Side chains at the interface of a minibinder and an anti-anti-sigma factor

Our target is an anti-anti-sigma factor from Leptospira, a kind of protein that helps regulate bacterial transcription. The site is a mostly helical surface, where leucines, a methionine and a tyrosine lie among serines and lysines.

The target sequence: MVTKTLEEGCYRIESNRLDVYSAASLEEDMTNIFEKGVTSLYLDFSNVEEVSSSVLGLLLYKKMIYGKKGVRLLLINVNPQIQKILRILNLNAHLLL

The starting binder, 63 residues forming two helices: HETREERERREPSERFIRSFEAQLKEVYRKLREETDGKKVDELEKTARIISELRAFFLGKLLL

Co-folded model of the target and the binder:
């Protein structure tokens, strides 16, 4: 469900909707990238229109785990509607640049 | 040996849970006073999301 871009550690999400049905595939892809020994993981949300609470929980949990191992996890190109949700939940400082 | 400060930095799940609990209390405070149906609907949806996130991290602590 992700495609590596030309930038180091950057992977574009190829789905416009991230929900409970996509969470396992996203987690598997993130785990495979992490096992390659990256120092940063940037998830490119340019195609993402919707994200569920289950995926937000997953991302926060992975941020916590990767951070303990010295790996930055951040979301980029997040649209304004999703940014508003993150701000309301006080998650923007955790997940955004 | 690990200090309490170091353990608290290693397990931010408890910090997230406390933050979500505080946010949920604030949303319910606003709901008690809100009369606009659209704003009530938005606040209820926000509370549901916060409750789901809190439950997610509570589940992680039980492992």
């Amino acid at each position: 469900m992700v495609t590596k871009t030309l930038e180091e550690g950057c992977y574009r999400i190829e789905s416009n909707r991230l929900d409970v049905y996509s969470a396992a595939s996203l987690e598997e892809d993130m785990t495979n990238i992490f096992e390659k020994g990256v120092t940063s993981l940037y998830l490119d949300f340019s195609n993402v229109e919707e994200v569920s609470s289950s995926v937000l929980g997953l991302l926060l949990y992975k941020k916590m785990i990767y951070g303990k191992k010295g790996v930055r996890l951040l979301l980029i190109n997040v649209n304004p509607q999703i940014q508003k949700i993150l701000r309301i939940l006080n998650l923007n400082a955790h997940l955004l640049l | 040996h690990e200090t309490r400060e170091e353990r608290e930095r290693r397990e931010p799940s408890e910090r997230f849970i406390r933050s979500f609990e505080a946010q949920l209390k604030e949303v319910y405070r606003k709901l008690r006073e809100e009369t606009d149906g659209k704003k009530v609907d938005e606040l209820e949806k926000t509370a549901r999301i916060i409750s789901e996130l809190r439950a997610f991290f509570l589940g992680k602590l039980l492992l």

Every structure and every change in binding we discuss comes from computation, not from measurement.

On the binder's first helix, Pro12 rests against target Met64, Phe16 against target Leu60 and His94, Phe20 against target Leu91, and Gln23 against target Leu89. On the second, Ile49 and Ile50 also meet target Leu89, while Glu52, Leu53, Phe56, Phe57 and Lys60 follow the target helix from Ser53 to Tyr61. All edits are to the binder. Each mutant is made from the best design so far, the template, and compared with it.

Suppose the template acquires p.Ser13Thr + p.Phe20Asn: which way would binding move? Most likely far downward. On the first helix, Ser13 only grazes target Met64, while Phe20 lies against target Leu91. The mutant cannot be placed reliably on the target. Putting a small polar amide beside a leucine is the more obvious suspect, but the two edits are not separated.

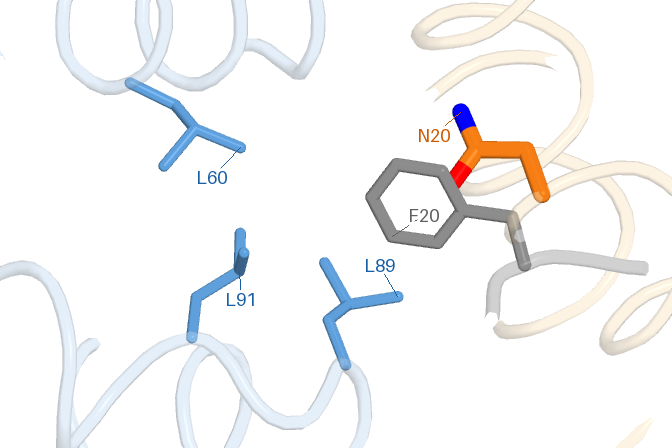
The p.Phe20Asn edit, with the old side chain in gray, the new one in orange, and target Leu60, Leu89 and Leu91 in blue. Throughout, dashed lines are the polar contacts of just the one model drawn; only those that persist from model to model count as bonds in the text.

If the binder carried p.Lys60Phe, would its binding get stronger? No, it is predicted to weaken. Lys60, near the end of the second helix, leans on target Tyr61. A ring might seem a natural partner for tyrosine, yet no dependable complex emerges. Perhaps lysine's flexible chain and charged tip suit this spot better than a rigid ring.

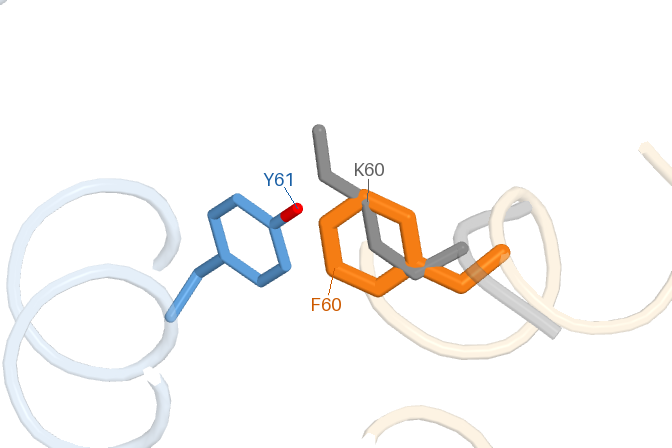
The p.Lys60Phe edit beside target Tyr61.

Does the p.Gln23Phe mutant still hold onto the target as well as before? No, it is modelled to hold less well. Gln23 touches target Leu89 and hydrogen-bonds to its backbone. The mutant's placement is uncertain, but a phenylalanine side chain cannot make that bond, which may account for the loss.

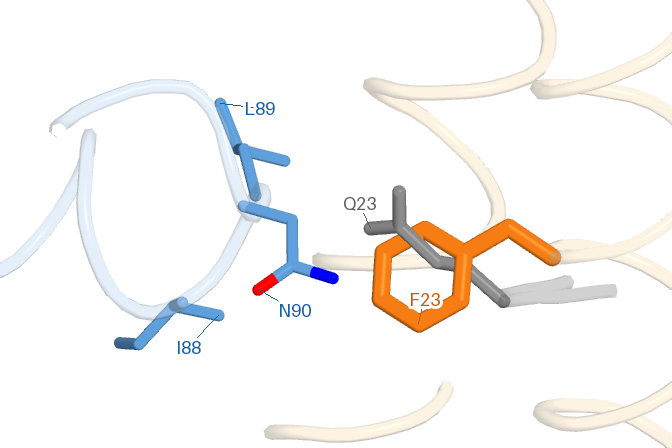
The p.Gln23Phe edit with target Ile88, Leu89 and Asn90.

Would you say p.Arg10Tyr damages binding? It does; predicted binding suffers badly. Arg10, on the first helix, has no lasting contact with the target, and the mutant has no trustworthy bound structure. The contacts do not explain this result.

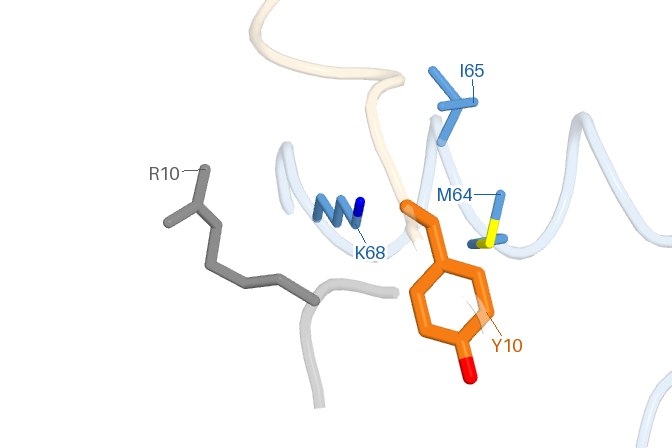
The p.Arg10Tyr edit, overlaid on the template's pose, with target Met64, Ile65 and Lys68.

What is p.Phe16Ile + p.Ile49Gln likely to do to binding? Likely diminish it greatly. In the template, Phe16 reaches target Leu60 and His94, and Ile49 meets target Leu89. Where the replacements would sit is unclear. One edit shrinks a hydrophobic side chain and the other makes one polar, so either could cost packing.

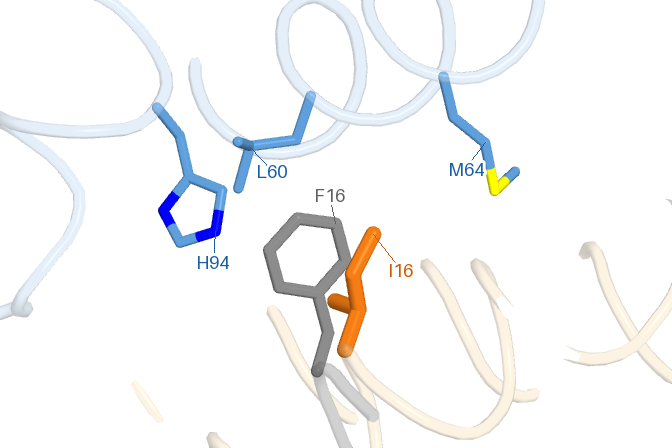
The p.Phe16Ile edit with target Leu60, Met64 and His94.

Imagine the template acquires p.Phe16Trp + p.Leu62Ala: in which direction would binding go? Upward, most likely. Trp16 keeps phenylalanine's contacts with target Leu60 and His94 and extends to target Met64 and Leu91. The broad indole ring plausibly covers more of this hydrophobic patch. Binder position 62 has no steady contact before or after, though we cannot exclude a contribution from it. Both edits enter the template.

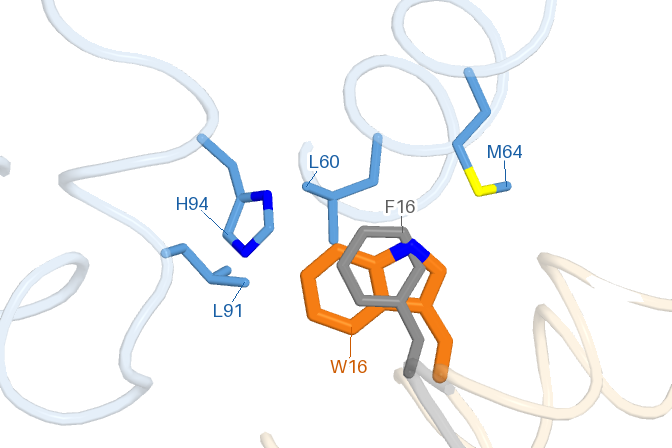
The p.Phe16Trp edit with target Leu60, Met64, Leu91 and His94.

Would binding get stronger if the binder carried p.Ser13Trp? No, it is expected to weaken sharply. Ser13 just brushes target Tyr61 and Met64, and with tryptophan there the binder finds no convincing position. A light contact need not mean spare room, and this space may be too tight for so large a ring.

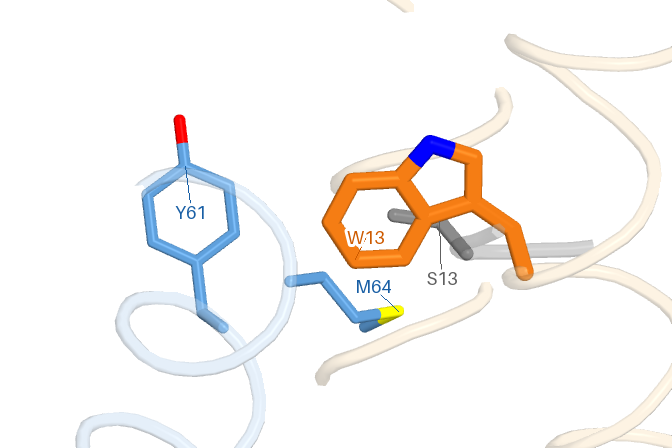
The p.Ser13Trp edit with target Tyr61 and Met64.

Does the p.Trp16Ile + p.Ile50Leu mutant hold on as well as the template? No, its computed hold is far poorer. Trp16 spans target Leu60, Met64, Leu91 and His94, and Ile50 touches target Leu89; the mutant's contacts cannot be read with confidence. Isoleucine at position 16 has now appeared in two large losses, suggesting that it is too small for the patch, although each time it comes with another edit.

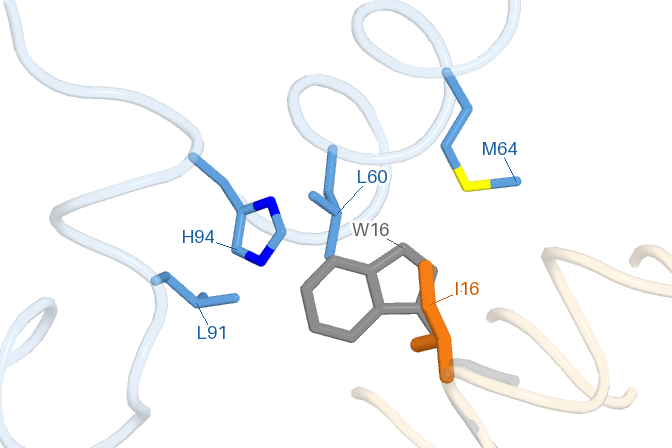
The p.Trp16Ile edit with target Leu60, Met64, Leu91 and His94.

Does p.Ile49Tyr harm binding? It does; binding is predicted to suffer. Ile49 simply rests on target Leu89. Tyrosine keeps that contact, adds target Ser53 and Leu56, and hydrogen-bonds to the backbone of target Val51, Ser52 and Ser53. These gains do not explain a loss. Fitting the ring in, or stripping water from its hydroxyl, may cost more than the new contacts return.

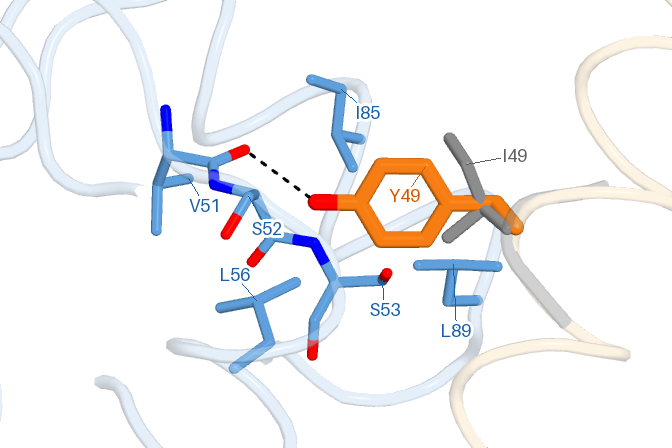
The p.Ile49Tyr edit with target Val51, Ser52, Ser53, Leu56 and Leu89.

What should we expect p.Gln23Tyr + p.Lys60Tyr to do to binding? Likely reduce it a great deal. In the current template, Gln23 skims target Ile88, Leu89 and Asn90, and Lys60 lies against target Tyr61. The mutant yields no reliable arrangement. We cannot divide the blame, but the result echoes the losses with phenylalanine at each position.

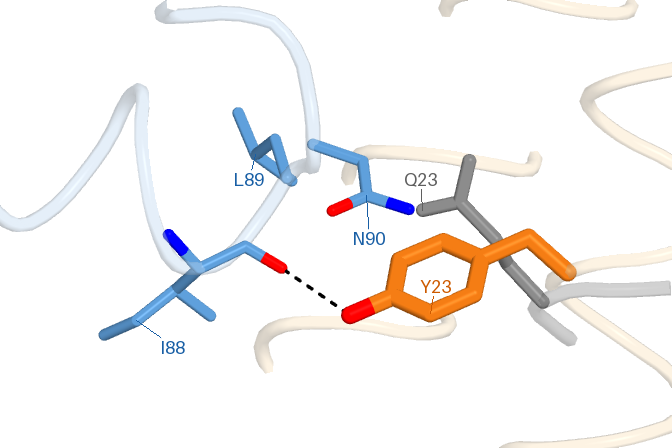
The p.Gln23Tyr edit with target Ile88, Leu89 and Asn90.

Were the template to acquire p.Leu53Met, which way would binding move? Downward, most likely. Binder Leu53 sits against target Ser53 and Leu56. Methionine keeps both and reaches target Gly57 and Leu89. Elsewhere, binder Glu42 gains a salt bridge to target Lys84, and binder Thr46 meets target Ile88. Again the added contacts do not explain the outcome; possibly compact leucine fits with less loss of freedom than flexible methionine.

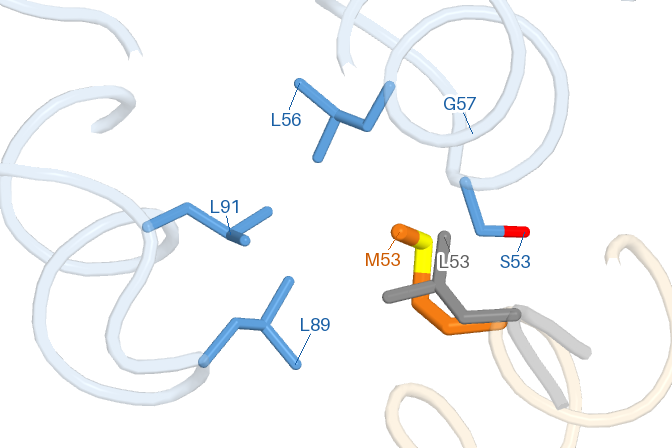
The p.Leu53Met edit with target Ser53, Leu56, Gly57 and Leu89.

If the binder carried p.Phe56Leu, would it bind more strongly? No, the prediction is much weaker binding. Phe56, on the second helix, lies over target Gly57, Leu58 and Tyr61, whereas the leucine mutant has no well-defined position. Glycine leaves an open spot on a helix surface, and a flat ring may cover it in a way that a shorter, branched chain cannot.

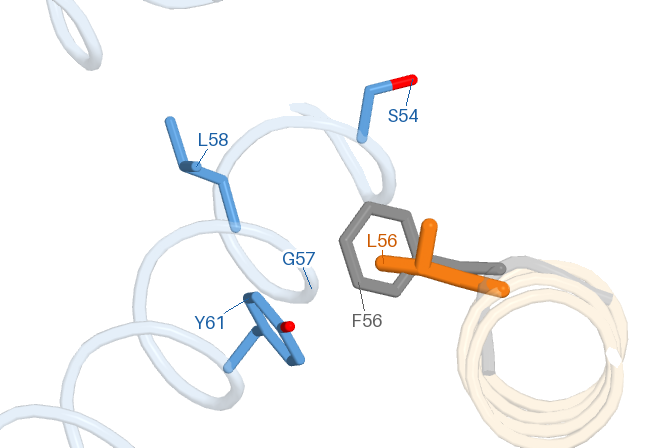
The p.Phe56Leu edit with target Ser54, Gly57, Leu58 and Tyr61.

Does the p.Phe56Tyr mutant hold the target as well as before? Yes, about as well, by the prediction. Tyrosine covers the same target Gly57, Leu58 and Tyr61, although binder Leu53 loses its contact with target Ser53. Set beside the leucine result, this suggests that the ring matters and the hydroxyl adds little. The template keeps Phe56.

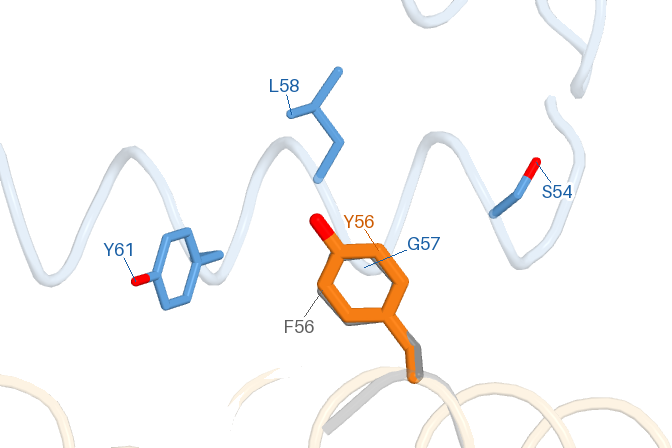
The p.Phe56Tyr edit with target Ser54, Gly57, Leu58 and Tyr61.

In your assessment, does p.Ile50Leu damage binding? It doesn't; predicted binding improves. Both isomers touch target Leu89, but with leucine, binder Thr46, a turn away, also settles against target Ile88. Moving the branch away from the backbone may ease the fit, and leucine generally favors a helix more. Leu50 joins the template. Since this edit helps alone, the earlier loss with p.Trp16Ile + p.Ile50Leu points to the removal of tryptophan.

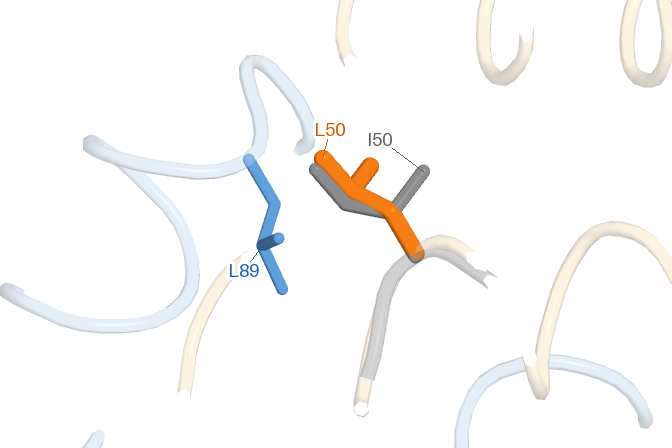
The p.Ile50Leu edit beside target Leu89.

What is p.Thr46Met likely to do to binding? Likely diminish it. Threonine and methionine both touch target Ile88 from the second helix, so the contacts offer no clear reason. The longer chain finds no new partner, and may only add bulk and flexibility.

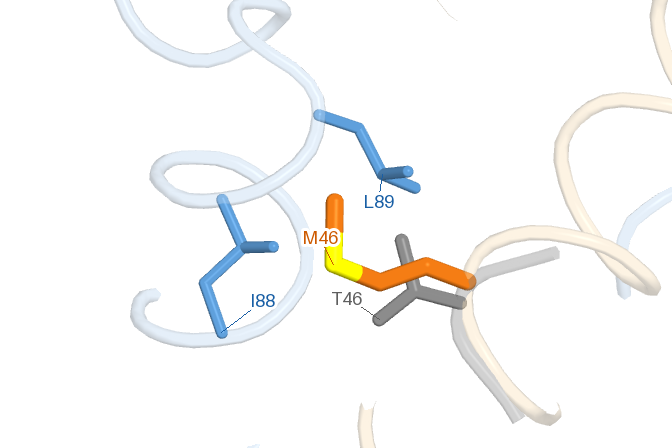
The p.Thr46Met edit with target Ile88 and Leu89.

Suppose the template takes on p.Gln23Asp: where would binding go? Steeply downward, most likely. Gln23 hydrogen-bonds to the backbone of target Leu89, while aspartate bonds to target Asn90 instead. Aspartate is shorter, carries a charge and cannot donate a hydrogen bond to a backbone carbonyl. Together with the aromatic replacements, this suggests that the position prefers glutamine's particular reach and its neutral amide.

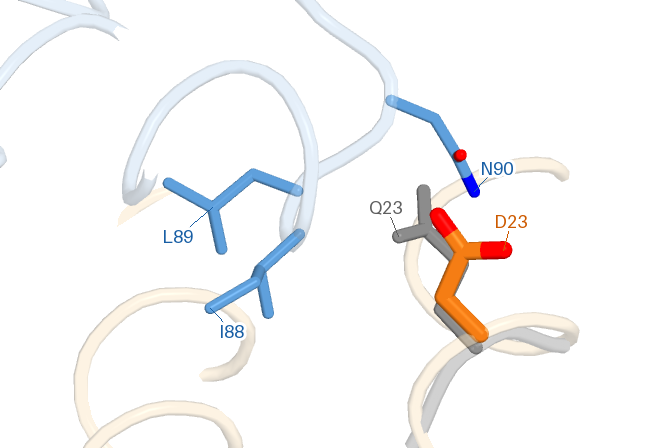
The p.Gln23Asp edit with target Ile88, Leu89 and Asn90.

With p.Glu8Asp + p.Leu53Arg in the binder, would binding strengthen? No, it is computed to weaken greatly. Binder Glu8 has a backbone hydrogen bond with target Lys68, and binder Leu53 nestles against target Ser53 and Leu56. No credible complex is found for the mutant. A long, charged arginine at a largely hydrophobic contact seems the likelier cause, though neither edit is tested alone.

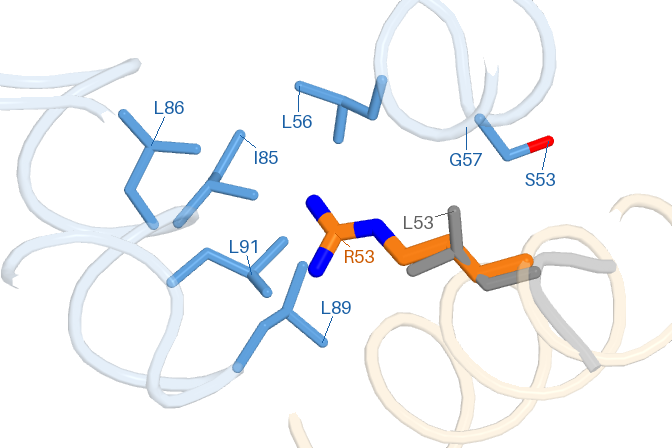
The p.Leu53Arg edit, overlaid on the template's pose, with target Ser53, Leu56, Gly57, Leu89 and Leu91.

Does the p.Pro12Gly mutant still hold on as well as the template? Yes, and it is predicted to hold far better. Pro12 presses on target Met64, which glycine hardly reaches. Elsewhere on the first helix, Glu5 gains a salt bridge to target Lys69, while Arg15 comes near the like charge of target Lys68, presumably at some cost. Proline constrains the backbone and lacks the amide hydrogen that helices use, so removing it may let this helix settle better along the target. Gly12 is carried forward.

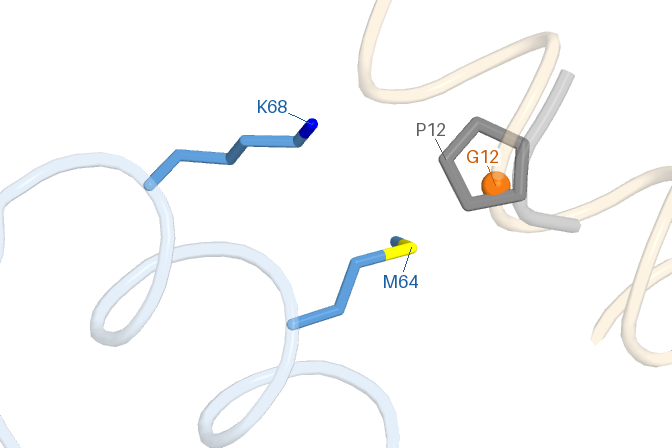
The p.Pro12Gly edit with target Met64 and Lys68.

The best design overall therefore carries p.Pro12Gly + p.Phe16Trp + p.Ile50Leu + p.Leu62Ala. It is predicted to bind far better than the start, and its interface is modelled with confidence.

Its sequence: HETREERERREGSERWIRSFEAQLKEVYRKLREETDGKKVDELEKTARILSELRAFFLGKLAL

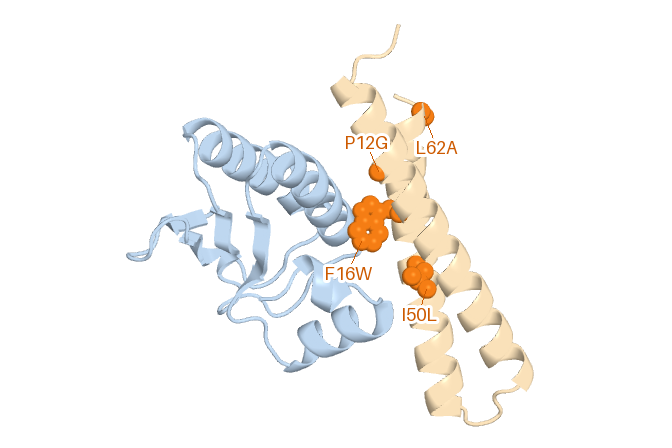
The whole final complex, with the target in pale blue, the binder in pale orange, and the side chains that differ from the start as orange spheres.

So what does this target want from a binder? On the first helix, the predictions favor a broad aromatic at position 16, with tryptophan covering target Leu60, Leu91 and His94, and glutamine at 23, bonding to target Asn90 and the backbone of target Leu89. They prefer glycine to proline at 12, with binder Glu5 then pairing with target Lys69. They also favor keeping the small Ser13, probably Phe20, and Arg10, for which the contacts give no reason.

On the second helix, they favor modest side chains facing target Ile88 and Leu89: threonine at 46, isoleucine at 49 and leucine at 50. Leucine suits position 53 against target Leu56, phenylalanine or tyrosine suits 56 over target Gly57, and lysine suits 60 beside target Tyr61. Binder Glu52, bonding to target Ser53, and Phe57, against target Leu60 and Tyr61, also carry the interface but are never varied.

The predictions disfavor aromatic rings at binder positions 13, 23, 49 and 60, aspartate at 23, methionine at 46 or 53, and a branched aliphatic chain in place of the ring at 16 or 56. Less certainly, they disfavor polar residues at 20 and 49 and a charge at 53. Throughout, they appear to reward a side chain that fits its place over one that merely touches more of the target.